Side-chain swaps in a minibinder against VapC ribonuclease aq_1901

The target is VapC ribonuclease aq_1901 from Aquifex aeolicus.

Target sequence: MKLLDTTVLLDFLSGEEEKVETIEQFFEELSQKGEKLFVPEEVIIELVYFLEHGYKWEREDIYEVVETILNDELFNVELKPFIREAIKLYSKRQGTFLDCLKSVKAKKMGIKEVVSFGRRFKKLGFKTVNPYEES

Starting binder: DDDDEDEDESEEDEEDELEEKLERMLIVLTFMGRLLARAKPVVPVNIDEARRSGDKSEEEIEELEARYRARIEYSAEQFAAYLERFLEVLRKA

Folding the sequences together gives this model.
């Protein structure tokens, strides 16, 4: 199993035809061997960030790309259930992808309160504890 | 969560935004299609290896195959739904 870097995914999505064909052939060879690619959560975080802020993609399109990766047998995605729930919340505009992922992880632990200076976690179902307002 | 609106856009800016949207959607369609094309109707090699190893029961192998098929079907349904959205946008152009 090999580690997959974010730049390869970005080139596969929007790279030049020669690069895309090369990457596709490499993925096909791995699939024929039954070998998988490890995709850390950091790679998904970077991918969402670059698609949204670098390429100005809409959340619906970013959602479809991430869902497609999650459903492909070639990719062994770290924390897949958490990422699947987080990208769904993100597509519904419940927060940034990072805030959605933090929320999913915290809820799995039974955490209901967030220490934050803002209110952006309210949509995600948390009670906000602002240190400046509580003292 | 500042939700400030952009200023009024010209008709030229609207045409450019629509064209950029169509190009982006085509990229997403192509990406989904490439990954679906690797989803072969033949059982994946790792399931064949699990069958040969004897480490898994017949029922466990059948479950792995069913999950694989369900993933392919779900991905195909998402592709079809996204294609319908693409066609709607294309009709506006």

All structures and effects on binding below were predicted by computer, and none was measured.

1. The first mutant swapped binder Arg71 to Leu, in the second helix. The starting binder could not be placed reliably on the target, so the arginine had no assignable partners. With this swap, the binder was predicted to rank above its parent. Leu71 rested against target Glu73, perhaps suiting its nonpolar stem, though without a starting pose the reason is uncertain. This mutant became the parent.

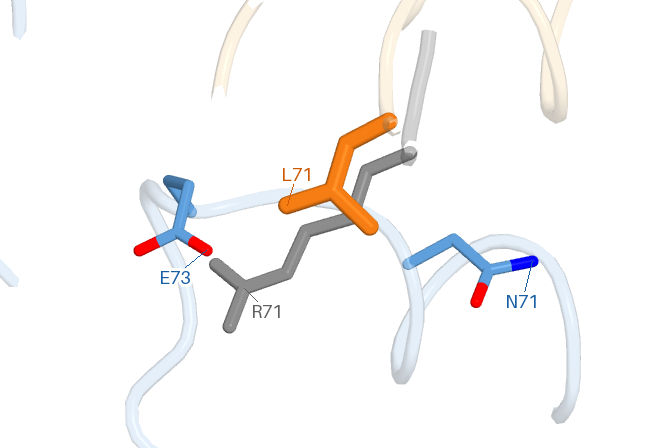
Binder Arg71 to Leu near target Asn71 and Glu73, with the old side chain gray, the new one orange and target residues blue. Only one of the repeated predictions is pictured each time, with dashes for its possible hydrogen bonds; the text follows the consensus of the predictions, so the two can differ.

2. Binder Arg85, which formed a salt bridge with target Glu64, was swapped to Leu. Predicted binding strength seemed level with the parent's. Leucine found no lasting partner, suggesting that the bridge contributed little. Arg85 stayed.

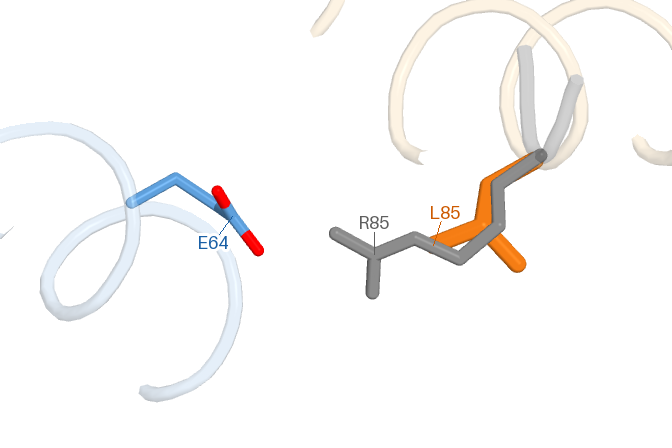
Binder Arg85 to Leu beside target Glu64.

3. Leu35 to Met changed a first-helix residue that lay against target Phe12, Thr68 and Phe75. The swap was expected to strengthen the complex. Methionine kept those partners and reached target Phe27, probably because its longer, flexible chain fitted the aromatic patch better. Binder Arg38 also gained target Ser31, while binder Met32 lost target Thr68 and binder Arg67 lost its bridge to target Glu73. Met35 was carried forward.

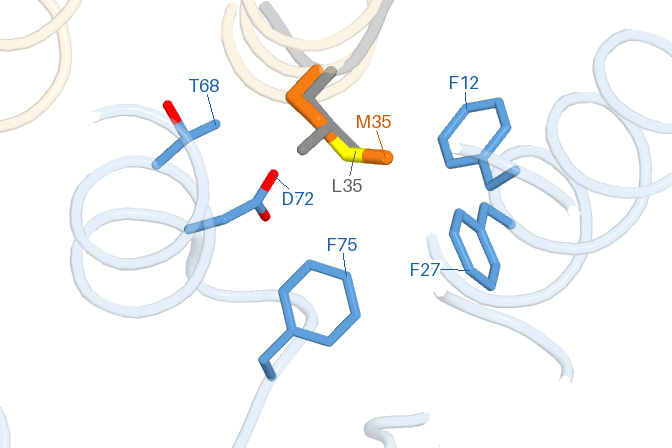
Binder Leu35 to Met among target Phe12, Phe27, Thr68, Asp72 and Phe75.

4. Binder Tyr68, which leaned on target Glu73, was swapped to Lys. The computed verdict was a large impairment. Lysine still touched Glu73 and added a salt bridge, so the contacts do not explain the drop. The parent kept Tyr68.

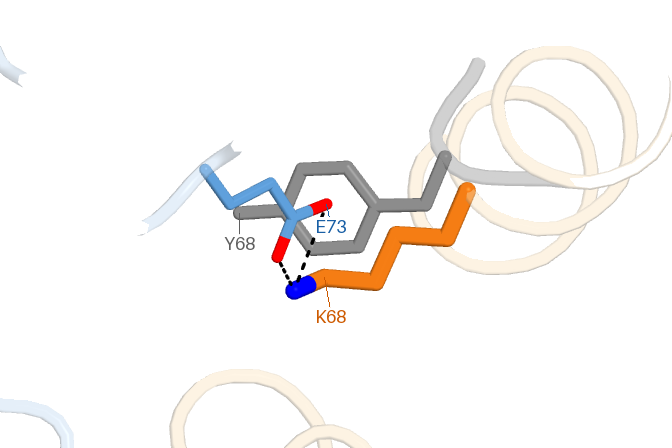
Binder Tyr68 to Lys beside target Glu73.

5. Met35 to Arg replaced the binder residue nestled against target Phe12, Phe27, Thr68 and Phe75. The modelled complex showed impaired binding. Arginine kept Thr68 but left the phenylalanines to bridge with target Glu24 and Asp72. Binder Arg34 lost its own bridge to Glu24, and binder Arg38 traded target Phe27 and Ser31 for Glu28. The new charge pairs apparently could not replace the nonpolar packing, and Met35 stayed.

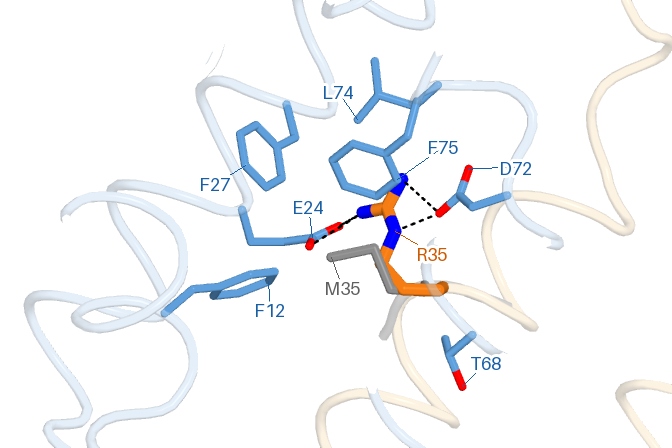
Binder Met35 to Arg among target Phe12, Glu24, Phe27, Thr68, Asp72, Leu74 and Phe75.

6. Binder Lys21, a first-helix residue salt-bridged to target Glu58, was swapped to Arg. This mutant was predicted to bind about as strongly as the parent. Arginine only grazed Glu58, so that bridge was probably dispensable. Lys21 was retained.

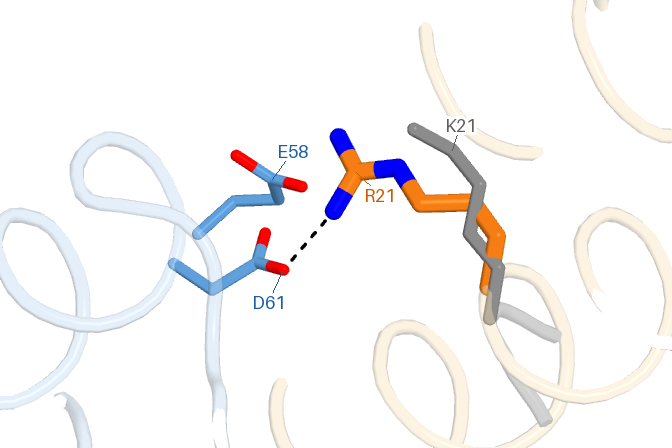
Binder Lys21 to Arg near target Glu58 and Asp61.

7. Arg24 to Val changed a binder residue that touched target Trp57 and formed salt bridges with Glu58 and Asp61. The mutant ranked above the parent in predicted binding. Valine gave up the bridges but still sat against Trp57 and Asp61, while binder Met35 let go of target Phe27. A compact nonpolar group may suit the tryptophan better than a long charged one, which is costly to immobilize and strip of water. Val24 joined the parent.

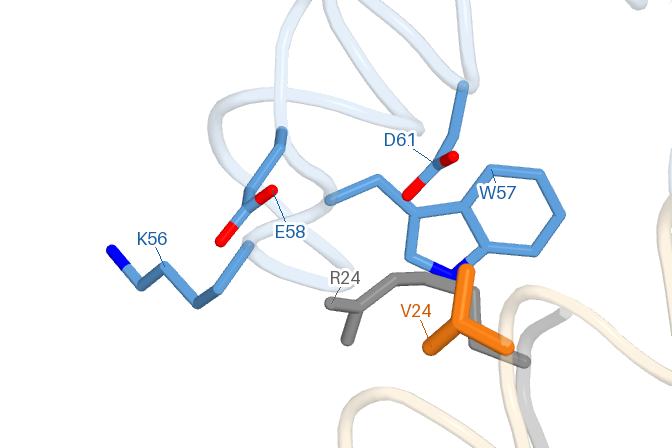
Binder Arg24 to Val near target Lys56, Trp57, Glu58 and Asp61.

8. Tyr68 to Lys was tried on this parent, where the binder's tyrosine still lay against target Glu73. Computed binding strength came out lower. Lysine touched Glu73 without a salt bridge. Binder Met32 gained target Thr68, binder Gln78 hydrogen-bonded to the backbone of target Glu64, and binder Val42 lost target Ser31. These shifts offer no clear explanation, and Tyr68 stayed.

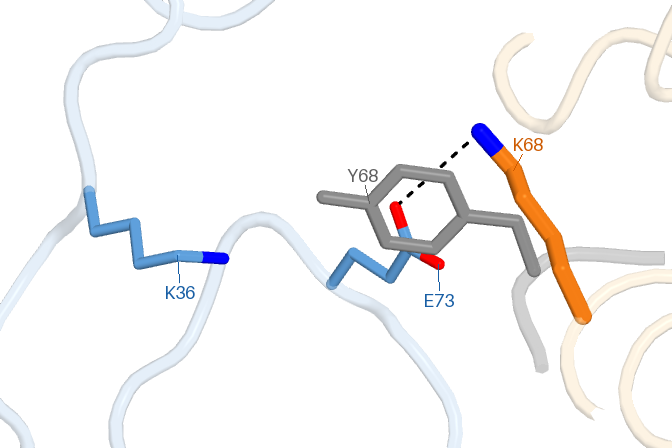
Binder Tyr68 to Lys near target Lys36 and Glu73.

9. Binder Lys21, now only brushing target Glu58, was again swapped to Arg. The complex was expected to be about as strong as before. Arginine lay along target Glu58 and Asp61 and bridged to the latter, but pairing charges here seemed to add little. The parent was unchanged.

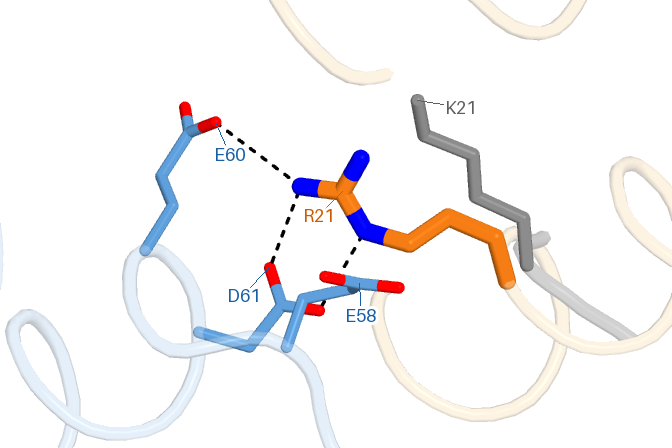
Binder Lys21 to Arg near target Glu58, Glu60 and Asp61.

10. Binder Ser53, which had no persistent target contact, was swapped to Ala. The predicted verdict was essentially no change. Alanine also stayed clear of the target, presumably leaving the interface alone, and was not kept.

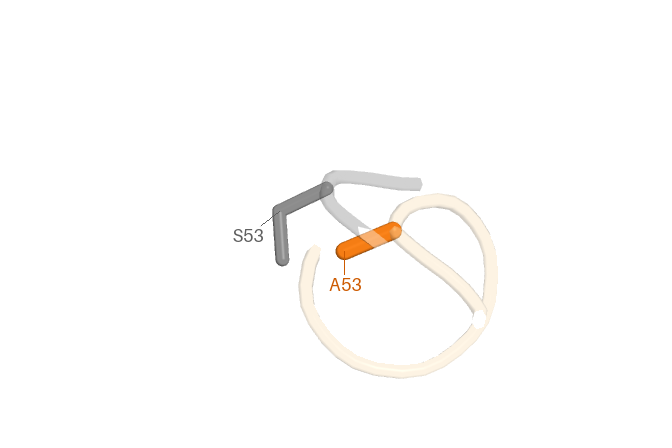
Binder Ser53 to Ala, with no target residue close enough to draw.

11. This mutant combined Glu19 to Arg, Val24 to Arg, Asn46 to Thr and Tyr68 to Lys. Binder Glu19 had no regular partner, Val24 touched target Trp57 and Asp61, Asn46 skimmed target Ser31 and Gly34, and Tyr68 met target Glu73. Following these swaps, the modelled complex showed weaker binding. Arg24 regained its bridges to target Glu58 and Asp61, Lys68 bridged to Glu73, and Arg19 and Thr46 held nothing steadily. Arg24 and Lys68 had each fared worse than the residues they replaced, making them plausible contributors, though the effects cannot be separated here. None was kept.

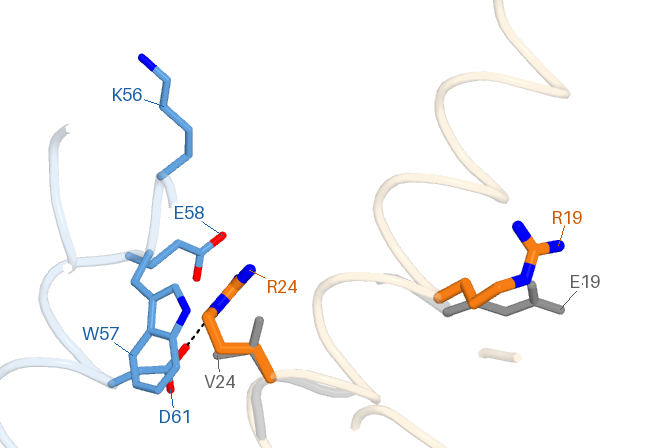
Binder Val24 to Arg and Glu19 to Arg, with target Lys56, Trp57, Glu58 and Asp61.

12. Arg38 to Gln altered a binder residue that lay against target Phe27, Glu28 and Leu74, hydrogen-bonded to Ser31 and formed a salt bridge with Asp72. So edited, the binder was predicted to bind far less strongly. Glutamine retained only Phe27 and Glu28. Shorter and uncharged, it probably could not tie the target's helix to its Asp72 loop as arginine did. Arg38 stayed.

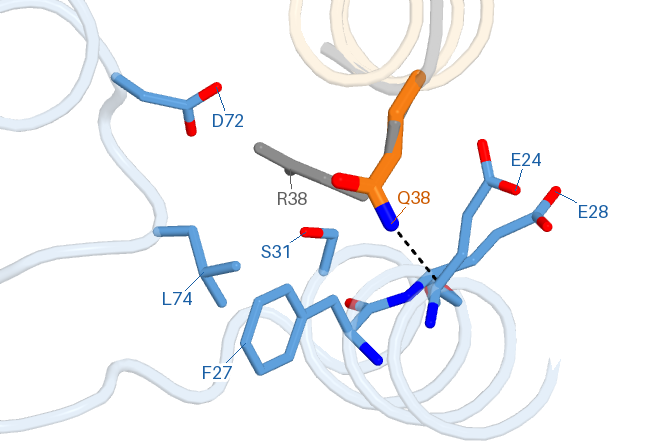
Binder Arg38 to Gln among target Glu24, Phe27, Glu28, Ser31, Asp72 and Leu74.

13. Binder Met35, then touching target Phe12, Thr68, Asp72 and Phe75, was swapped to Asn. The prediction placed this mutant below the parent. Asparagine kept Thr68 and hydrogen-bonded to Asp72 but lost both phenylalanines, probably being too short and polar for them. Binder Arg38 dropped its hydrogen bond to target Ser31 and took over target Glu24 from binder Arg34. The swap was discarded.

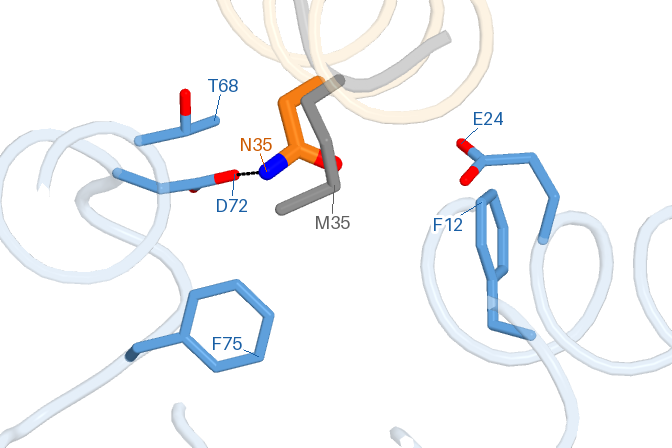
Binder Met35 to Asn among target Phe12, Glu24, Thr68, Asp72 and Phe75.

14. Met35 to Phe put an aromatic ring at the same site, beside target Phe12 and Phe75. Predicted binding strength seemed lower than the parent's. The ring missed both phenylalanines and lay against target Thr68, Asn71 and Asp72. Binder Arg34 and Arg38 shifted as in the asparagine mutant, and binder Leu71 lost target Glu73. Being hydrophobic was apparently insufficient without the right shape, so Met35 remained.

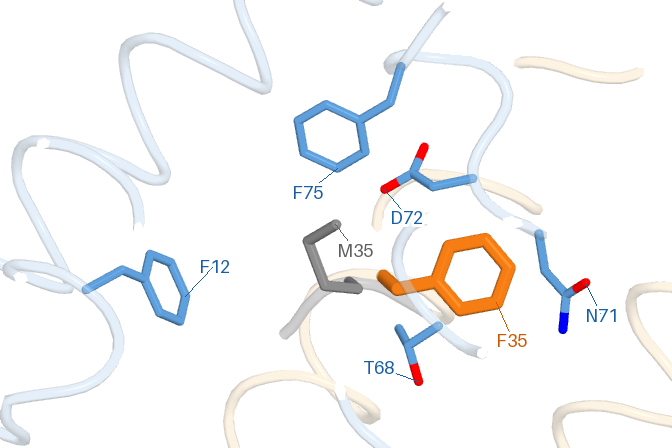
Binder Met35 to Phe among target Phe12, Thr68, Asn71, Asp72 and Phe75.

15. Binder Leu26, without a stable target partner, was swapped to Glu. This was expected to leave binding about unchanged. Glutamate found no partner either, which likely explains the tolerance, although binder Arg85 gained a bridge to target Glu60. Leu26 stayed.

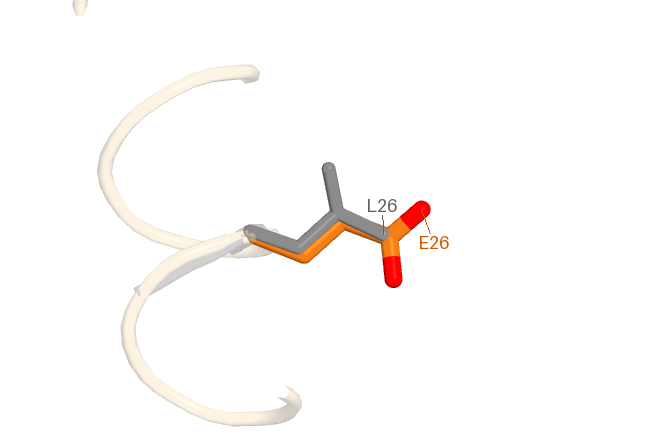
Binder Leu26 to Glu, with no target residue within drawing range.

16. Val28 to Thr changed a binder residue seated against target Trp57 and Val65. The computed verdict was a severe impairment. Threonine made only glancing contact with those residues and with target Asp61 and Glu64. It is nearly valine's shape, so the likely problem was a hydroxyl replacing a methyl at a nonpolar spot. Val28 was retained.

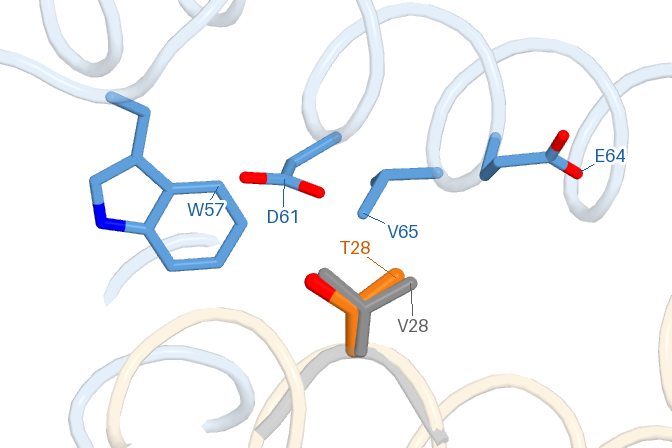
Binder Val28 to Thr among target Trp57, Asp61, Glu64 and Val65.

17. Binder Ala39, which just reached target Asp72, was swapped to Thr. The complex then showed poorer predicted binding. Threonine hydrogen-bonded to Asp72, but binder Leu71 lost target Glu73, hinting that the extra bulk disturbed that loop's fit. Ala39 stayed.

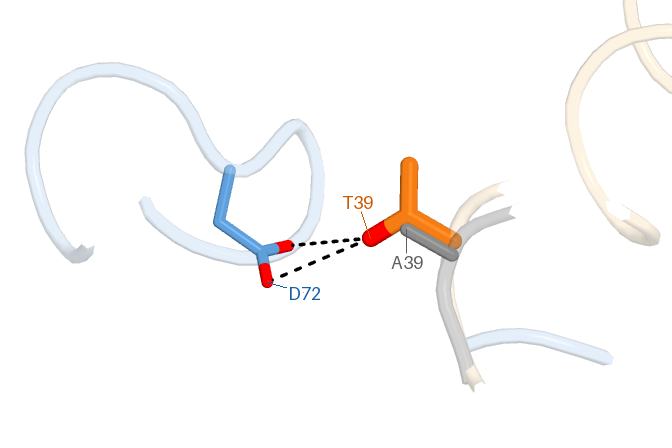
Binder Ala39 to Thr beside target Asp72.

18. This mutant combined binder swaps Asn46 to Gln, Tyr68 to Lys, Glu73 to Asp and Leu90 to Ala. Asn46 had skimmed target Ser31 and Gly34, Tyr68 had rested on the target's Glu73, and the other two had no consistent partners. The edited binder was predicted to bind more strongly. Lys68 bridged to target Glu73 and Gln46 brushed it, while binder Asp73 and Ala90 made no lasting contact. Lys68 alone had been unfavorable, so its setting may matter, but no single swap can be credited. All four were carried forward.

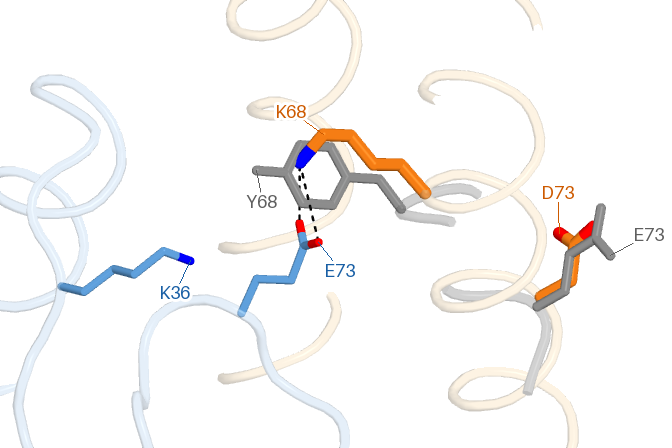
Binder Tyr68 to Lys and Glu73 to Asp, with target Lys36 and Glu73.

19. Binder Val42, which sat against target Ser31, was swapped to Ala. The mutant ranked alongside the parent in predicted binding. Alanine still touched Ser31, so a methyl apparently sufficed. Binder Gln46 gained a hydrogen bond to that serine's backbone, and binder Leu71 lost target Asn71. Val42 stayed.

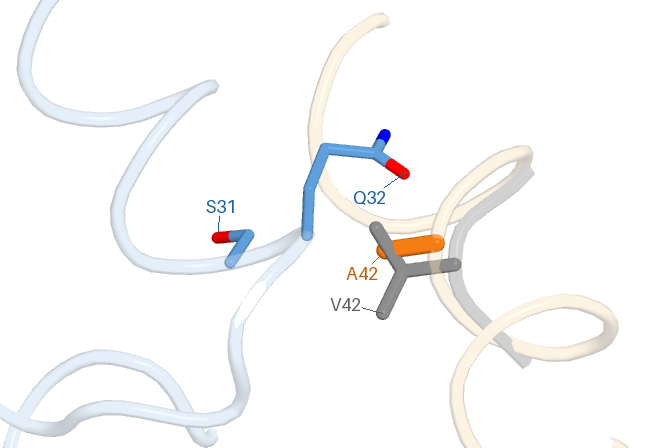
Binder Val42 to Ala near target Ser31 and Gln32.

The best design was mutant 18, with a confidently modelled interface and far better predicted binding than the start. It carried Arg24 to Val, Leu35 to Met, Asn46 to Gln, Tyr68 to Lys, Arg71 to Leu, Glu73 to Asp and Leu90 to Ala.

Final binder: DDDDEDEDESEEDEEDELEEKLEVMLIVLTFMGRMLARAKPVVPVQIDEARRSGDKSEEEIEELEARKRALIDYSAEQFAAYLERFLEVARKA

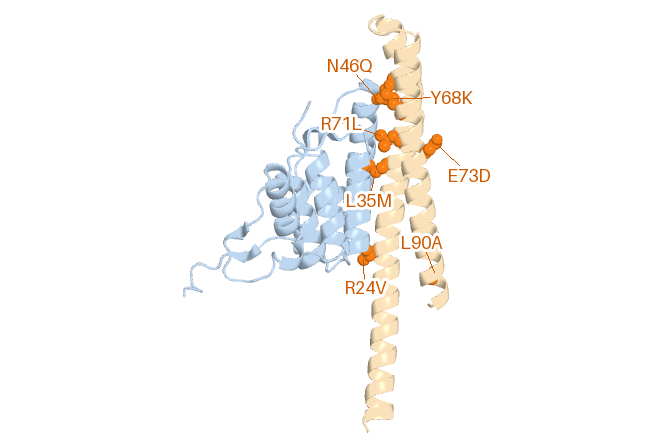
The final complex, with the target pale blue, the binder pale orange and side chains that differ from the start as orange spheres.

For this target, the predictions favor a well-fitted nonpolar face on the binder's first helix: valines at 24 and 28 against target Trp57, and methionine at 35 reaching target Phe12 and Phe75. Binder Phe31 lay between them, against target Phe12, Leu13, Val65, Thr68 and Ile69, but was never varied. They also favor the long, positive Arg38 spanning target Ser31 and Asp72, a small alanine at 39, and leucine over arginine at 71, beside target Asn71 and Glu73.

The predictions disfavor a hydroxyl at binder position 28, a charged, polar or aromatic replacement for Met35, and lysine at 68 as a lone swap. Salt bridges from binder positions 21 and 85 seemed optional, and those from 24 and 35 came with weaker predicted binding, so the models favor preserving nonpolar packing over trading it for charge pairs.